# Fitting an antibody to a winged helix-turn-helix regulator

How does an antibody grip a surface where acidic and basic side chains lie side by side among nonpolar ones? That is the problem posed by this largely helical site on a bacterial winged helix-turn-helix transcriptional regulator.

The target sequence: MSTKNREKVIRQFHRQAPLFSALGDPSRIDLLMKLSDGKLHSITELTEGTSVSRQAVTKHLRILEDASLIRGIRKGRESLFRIEPRSLDEAKYTLDEISRQWDQALSRLKAFVEE

The starting antibody Fv: VH: QVQLVQSGAEVKKPGSSVKVSCKASGYTSNFYVLHWVRQAPGQGLEWIGYIYLGGDIIEYNQKFKDKATITADESTNTAYMELSSLRSEDTAVYYCARLPSFAAYWGQGTLVTVSS VL: DIQMTQSPSTLSASVGDRVTITCSASSSVKYLHWYQQKPGKAPKLLIYTADNLASGVPARFSGSGSGTEFTLTISSLQPDDFATYYCHQDYSPPDTFGQGTKVEVK

The predicted pose of the binder on its target:
């Protein structure tokens, strides 16, 4: 792998740090799982069956939206939300590239140790 | 190495339909998002929509909602786009693409010519 | 829909010239990308997210801007750079492209 490609992957991973920070909360993961059907959901619907207040759910949704993991759509007075799969796809691709570089490093170490 | 390989050029009559394929090759995992983009002769690029293969999410540009149908077969890593009720203004090169913000891969394009 | 307007539509330039292309969005966007396209070929990514140089792209290409105004700069035009350039936003659906800027030999 070229040094320039490695630097691009690392820079992209740093740029994605807010996305990974947003994923680092169980309540936000639960909200993302509710949104995984790809349909529009209201804050009221997303709050149903949770132990947290509507205000807490709203705060979590803002964090997810700021990280581009979901998209908010205004319909009249109502705010609706849907998953944004393109950002998650980018994150998965970045993780796959980092994992591949790690596997290459481990393969080199294995070959060295097993001489 | 990731490649997107599209089906060959098509010549169609007005009123007919066409189905363009886009196969990912040289890769051991599925793409999660594949986009379709068209370019009419001498014109710019127009986004048609995408499919998220892992989650069965499809989003269309409203302009193409009644023209294009995007589908996929995860078992073959192949996305499809069917264009219906073809008209001469549908003549264009149709691209499939993986368009994440830092990495992009484009198919070679499929020329669809609609002539009477 | 976010309209992307490029300026100029056509640009005549000589090898060695500094070339600047602008892209104006009808509302603020976080994600703006630049592509190069040559006749008969698929677009090629040059710049992603306003100012990040894509892999394999020469350092003479650079991007800048935020919000609604973005620029692509070629610091010293080379023969390989005569092509059409497009900006692309993927921040707000639907994705939209600028109408293109053709850079041609003077």

Antibody residues are marked heavy or light, and all others belong to the target. Numbering runs sequentially along each chain. Every structure and binding effect here is a computed estimate that awaits experimental testing.

## 1. Heavy Val33, heavy His35 and light Leu53

Heavy Val33 rests against Pro85, Arg86 and Asp89, while heavy His35 grazes Arg86 and light Leu53 grazes Lys8. Is aspartate in place of all three harmful or helpful?

Very harmful, the prediction says, so the starting design remains the baseline. No reliable pose emerges. Burying new charges may be costly, but no single change can be blamed.

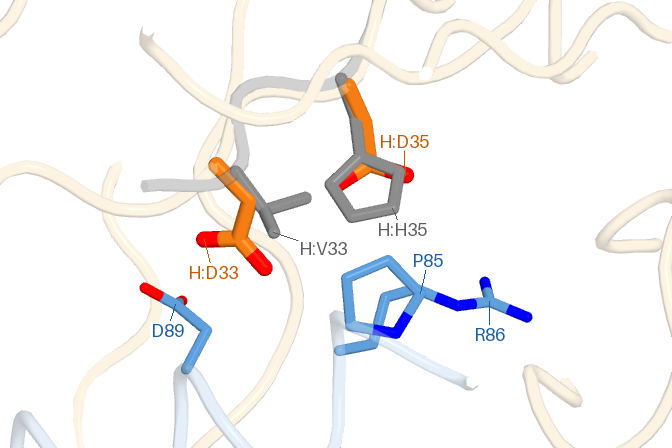
Aspartates (orange) replace heavy Val33 and His35 (gray), overlaid on the baseline pose near target Pro85, Arg86 and Asp89 (blue). Only one of the repeated predictions is pictured each time, with dashes for its possible hydrogen bonds; the text counts only contacts that most of the models share.

## 2. Heavy Phe102

Heavy Phe102 touches Gln12, Tyr93 and Thr94. Where would you sort proline in its place: stronger, weaker or unchanged?

Predicted binding is about unchanged, and the baseline stays. Proline keeps only the Tyr93 contact, and heavy Tyr105 stops packing there, so the large phenylalanine ring seems dispensable.

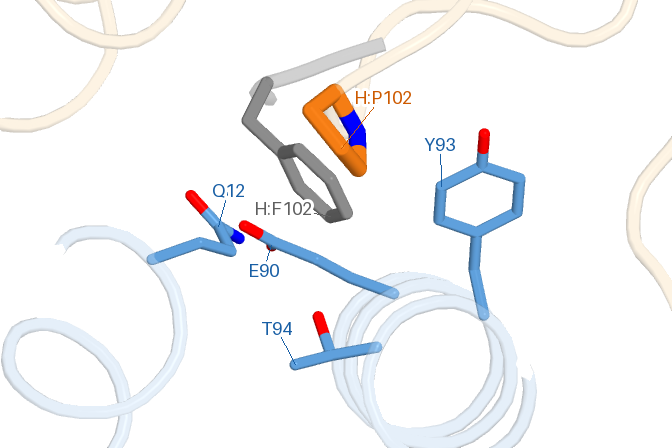
Proline replaces heavy Phe102 near Gln12, Glu90, Tyr93 and Thr94.

## 3. Heavy Ser101

Heavy Ser101 hydrogen-bonds to Glu90 through backbone and side chain. Where does a mutant with arginine in its place stand?

Ahead in predicted binding, and it becomes the baseline. Arginine forms a salt bridge with Glu90 and a hydrogen bond to Ser87. These probably outweigh the nearby positive charge of Arg86 and the loss of bonds from heavy Tyr50 and Glu59 to the target's Arg82.

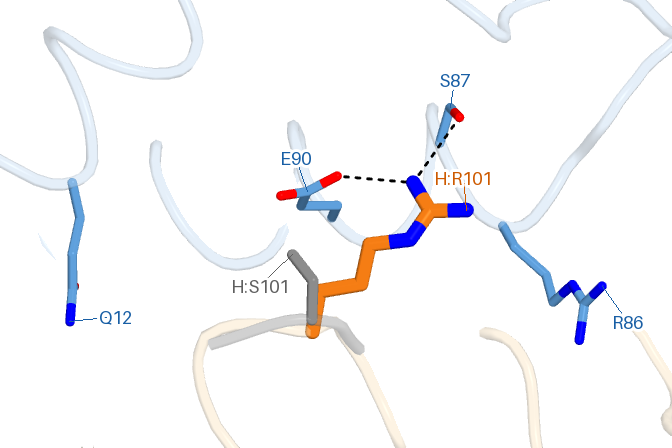
Arginine replaces heavy Ser101 near Arg86, Ser87 and Glu90.

## 4. Heavy Tyr52

Heavy Tyr52 leans on Pro85. Would you estimate that leucine in its place strengthens, weakens or preserves binding?

It strengthens computed binding and is carried forward. Leucine only brushes Pro85, while heavy Phe102 trades Thr94 for Lys8 and Val9. These contacts do not readily explain the gain.

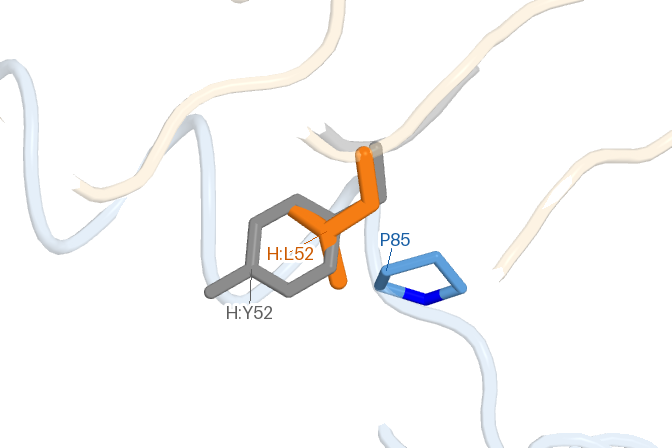
Leucine replaces heavy Tyr52 beside Pro85.

## 5. Heavy Phe31, heavy Phe102 and light Ser55

Heavy Phe31 touches Lys92; heavy Phe102 meets Lys8, Val9, Gln12 and Tyr93; light Ser55 skims Asn5 and Lys8. Do tryptophan, methionine and glycine in their respective places reduce affinity?

No, they raise predicted affinity, and all three join the baseline. Tryptophan spreads across Leu88, Asp89 and Lys92, methionine keeps Val9, Gln12 and Tyr93, and glycine remains peripheral. The broader ring may help, though its contribution is not isolated.

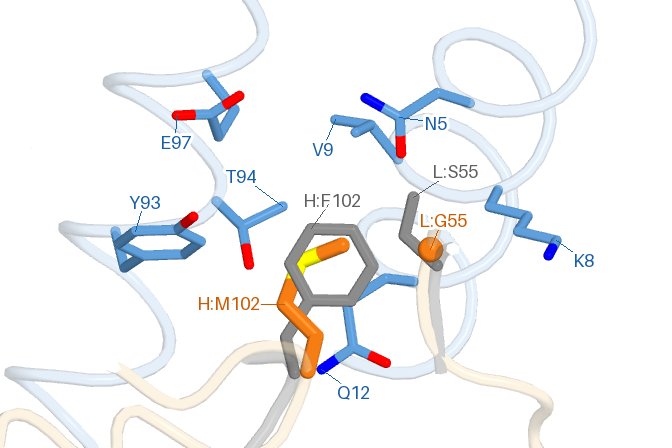
Methionine replaces heavy Phe102 and glycine replaces light Ser55 near Asn5, Lys8, Val9, Gln12 and Tyr93.

## 6. Heavy Val33

Heavy Val33 nestles against Pro85, Arg86 and Asp89, with a backbone hydrogen bond to the last. Is arginine in its place harmful or helpful?

Severely harmful to modelled binding, so valine stays. Arginine gains a salt bridge to Asp89 but sits close to Arg86, which loses its contacts with heavy His35 and heavy Tyr50. Crowding and repulsion likely outweigh the new charge pair.

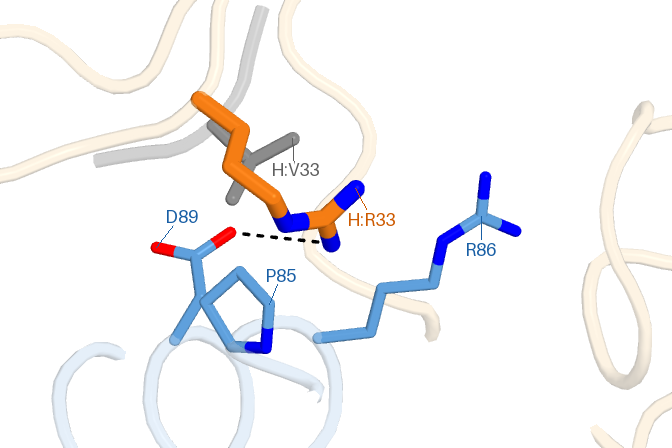
Arginine replaces heavy Val33 near Pro85, Arg86 and Asp89.

## 7. Light Asn52

Light Asn52 hydrogen-bonds to Arg15. Does methionine in its place make a stronger, weaker or similar binder?

A similar one, by prediction, and it is not kept. Methionine lies against Arg11 and Arg15, while light Asp51 gains a salt bridge to Arg15, perhaps offsetting the lost bond.

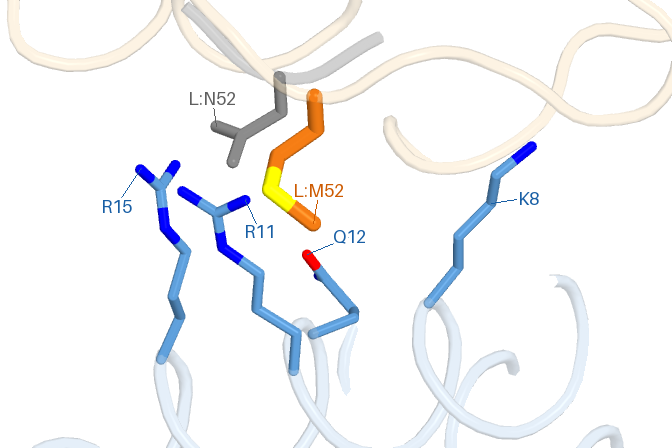
Methionine replaces light Asn52 near Arg11 and Arg15.

## 8. Heavy Ala103, heavy Tyr105 and light Gly55

Heavy Ala103 and heavy Tyr105 both touch Tyr93, the latter adding a hydrogen bond, and light Gly55 skims Asn5 and Lys8. With leucine, phenylalanine and glutamate in their respective places, where does the mutant stand?

Behind the baseline in computed binding. Both heavy positions still meet Tyr93 and glutamate reaches Asn5, but the hydrogen bond to Tyr93 disappears, as does heavy Val33's to Asp89. Those losses may matter, though the three changes cannot be separated.

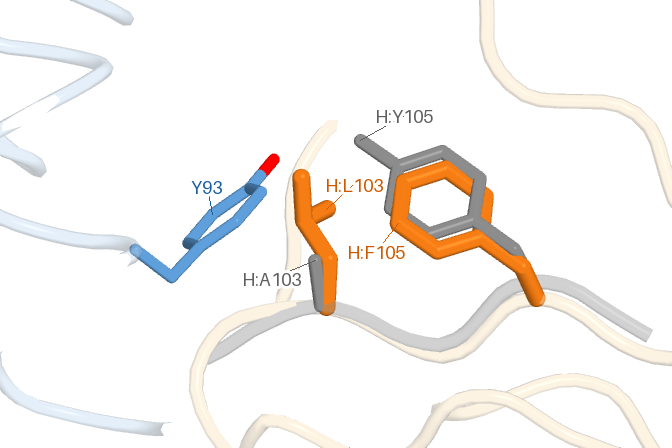
Leucine replaces heavy Ala103 and phenylalanine replaces heavy Tyr105 beside Tyr93.

## 9. Heavy Arg101, light Asp90 and light Asp95

Heavy Arg101 pairs with Glu90, light Asp90 grazes Arg86, and light Asp95 forms a salt bridge with Arg86. Would lysine in place of heavy Arg101, with glutamine in place of both aspartates, strengthen, weaken or preserve binding?

The changes greatly weaken predicted binding and are dropped. There is no trustworthy pose to inspect, but removing negative charge around Arg86 is one plausible cause.

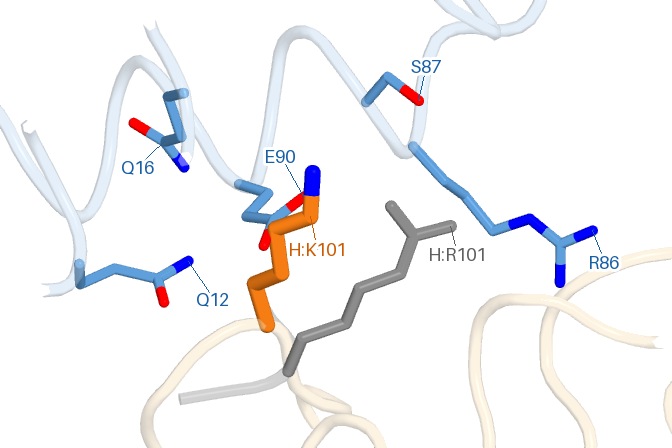
Lysine replaces heavy Arg101, overlaid on the baseline pose near Arg86, Ser87 and Glu90.

## 10. Light Asp95

Light Asp95 pairs its charge with Arg86. Does tryptophan in its place reduce affinity?

Yes, expected affinity falls, and aspartate stays. The ring lies against Arg86 without a salt bridge, and heavy Val33 loses its bond to Asp89. Bulk seems a poor substitute for charge here.

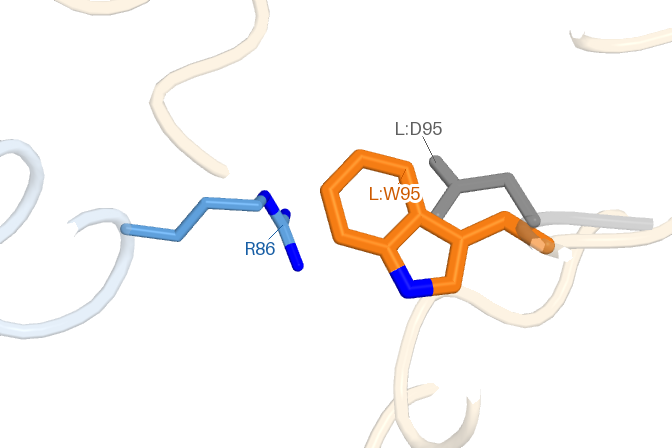
Tryptophan replaces light Asp95 beside Arg86.

## 11. Heavy Arg101

Heavy Arg101 lies along Glu90 and forms a salt bridge with it. Is threonine in its place harmful or helpful?

Harmful to predicted binding, so arginine remains. Threonine touches and hydrogen-bonds to Glu90 but, like the original serine, is short and neutral. Both comparisons suggest that reach and positive charge matter.

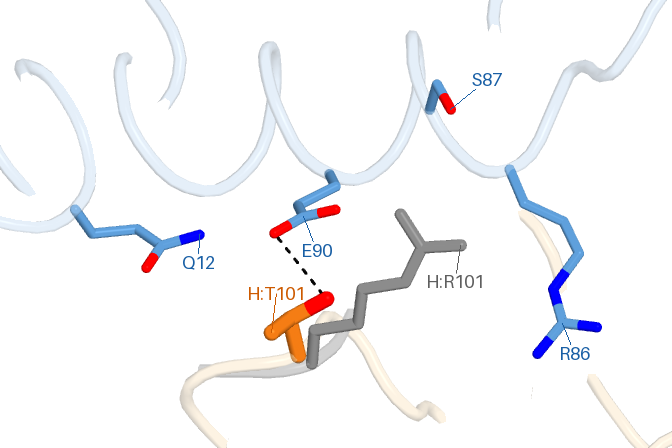
Threonine replaces heavy Arg101 near Arg86, Ser87 and Glu90.

## 12. Light Ala54

Light Ala54 scarcely reaches Lys8. Would you file tyrosine in its place under stronger, weaker or unchanged?

Roughly unchanged, as modelled, and the baseline holds. Tyrosine also only brushes Lys8, so this position is probably too peripheral to matter much.

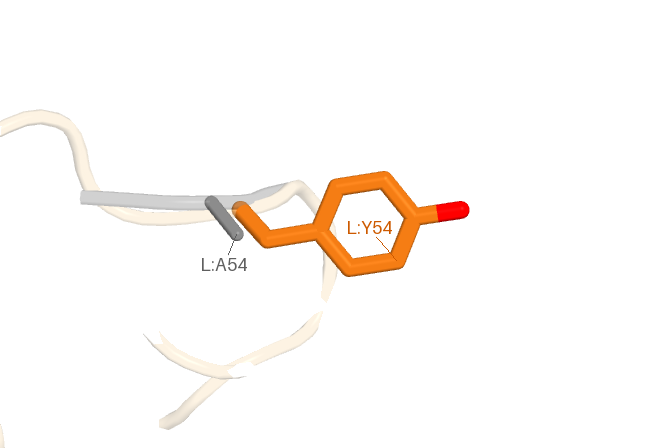
Tyrosine replaces light Ala54, with no target residue close enough to draw.

## 13. Light Asp90

Light Asp90 makes only glancing contact with Arg86. Where does glutamate in its place leave the mutant?

About level in predicted binding, so it is not adopted. The longer side chain forms a salt bridge with Arg86, but heavy Val33 loses its bond to Asp89. Gains and losses may cancel.

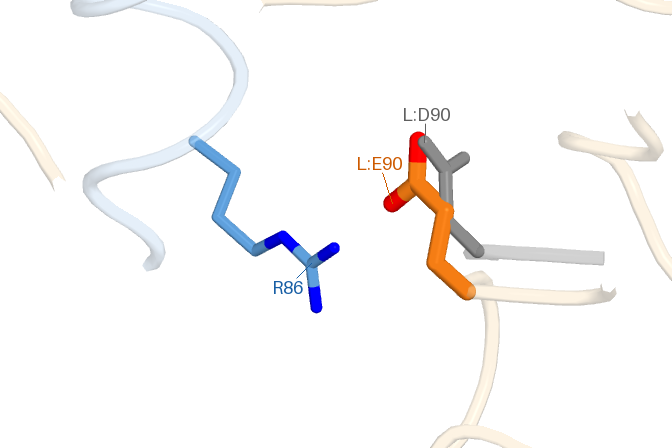
Glutamate replaces light Asp90 beside Arg86.

## 14. Heavy Met102

Heavy Met102 contacts Val9, Gln12 and Tyr93. Does valine in its place strengthen, weaken or preserve binding?

It roughly preserves computed binding, and methionine stays. Valine meets Gln12, Glu90 and Tyr93. Every residue tried here touches Tyr93, which may be most of what this position needs.

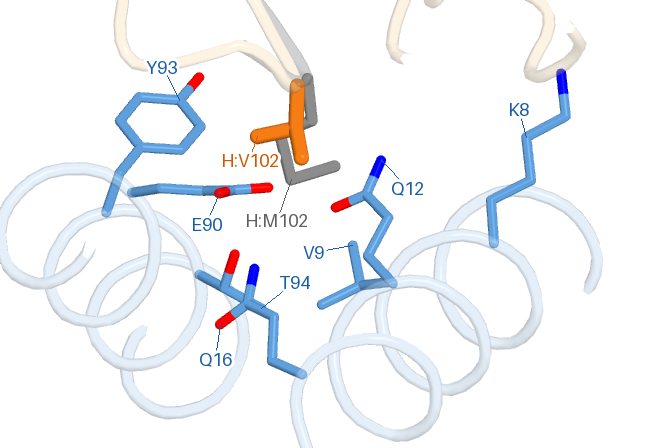
Valine replaces heavy Met102 near Val9, Gln12, Glu90 and Tyr93.

## 15. Heavy Trp31, heavy Leu52 and light Tyr48

Heavy Trp31 covers Leu88, Asp89 and Lys92; heavy Leu52 brushes Pro85; light Tyr48, in the framework, skims Lys8, Gln12 and Arg15. Do arginine, serine and asparagine in their respective places reduce affinity?

Yes, predicted affinity drops, and the changes are discarded. Arginine offers only a backbone hydrogen bond to Lys92, heavy Ser29 loses its own bond there, and the other replacements hardly reach the target. Losing the tryptophan's broad contact is a plausible but unproven cause.

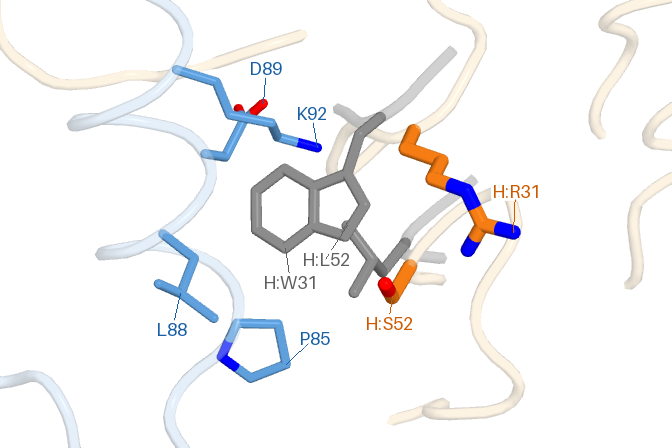
Arginine replaces heavy Trp31 and serine replaces heavy Leu52 near Pro85, Leu88, Asp89 and Lys92.

## What the target wants

The best design is mutant 5, carrying heavy Trp31, Leu52, Arg101 and Met102 together with light Gly55. Its predicted binding is far better than the starting design's, and its interface is modelled with moderate confidence.

The final sequence: VH: QVQLVQSGAEVKKPGSSVKVSCKASGYTSNWYVLHWVRQAPGQGLEWIGYILLGGDIIEYNQKFKDKATITADESTNTAYMELSSLRSEDTAVYYCARLPRMAAYWGQGTLVTVSS VL: DIQMTQSPSTLSASVGDRVTITCSASSSVKYLHWYQQKPGKAPKLLIYTADNLAGGVPARFSGSGSGTEFTLTISSLQPDDFATYYCHQDYSPPDTFGQGTKVEVK

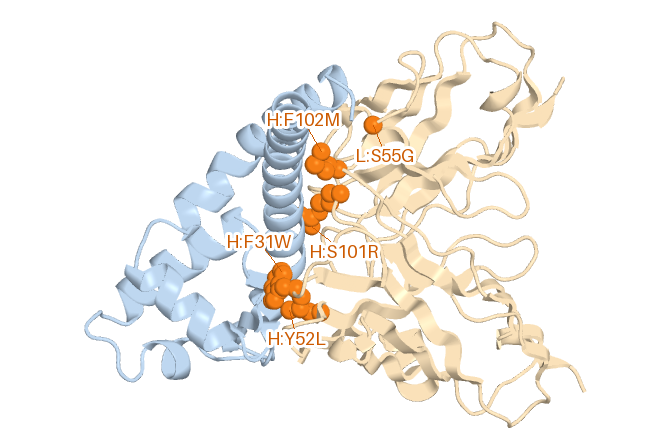
The final complex shows the target in pale blue, the antibody in pale orange and the changed side chains as orange spheres.

The predictions favor matching charges along the helix from Pro85 to Tyr93: a long, positive arginine at heavy 101 for Glu90, and an acid at light 95 for Arg86. Heavy Arg98 and heavy Glu59 also pair with Asp89 and Arg71, respectively, though neither is varied.

They also favor a compact, uncharged valine at heavy 33 and leucine over tyrosine at heavy 52. Grouped changes point more tentatively to a broad aromatic ring at heavy 31 and a tyrosine hydroxyl at heavy 105. Heavy 102 accepts several nonpolar shapes, and light 52, 54 and 90 tolerate the single changes tried.

By these estimates, a design should avoid charge at heavy 33, short neutral residues at heavy 101 and loss of the acid at light 95. A new salt bridge is no guarantee of better predicted binding, so weigh it against the charges nearby and the contacts it displaces.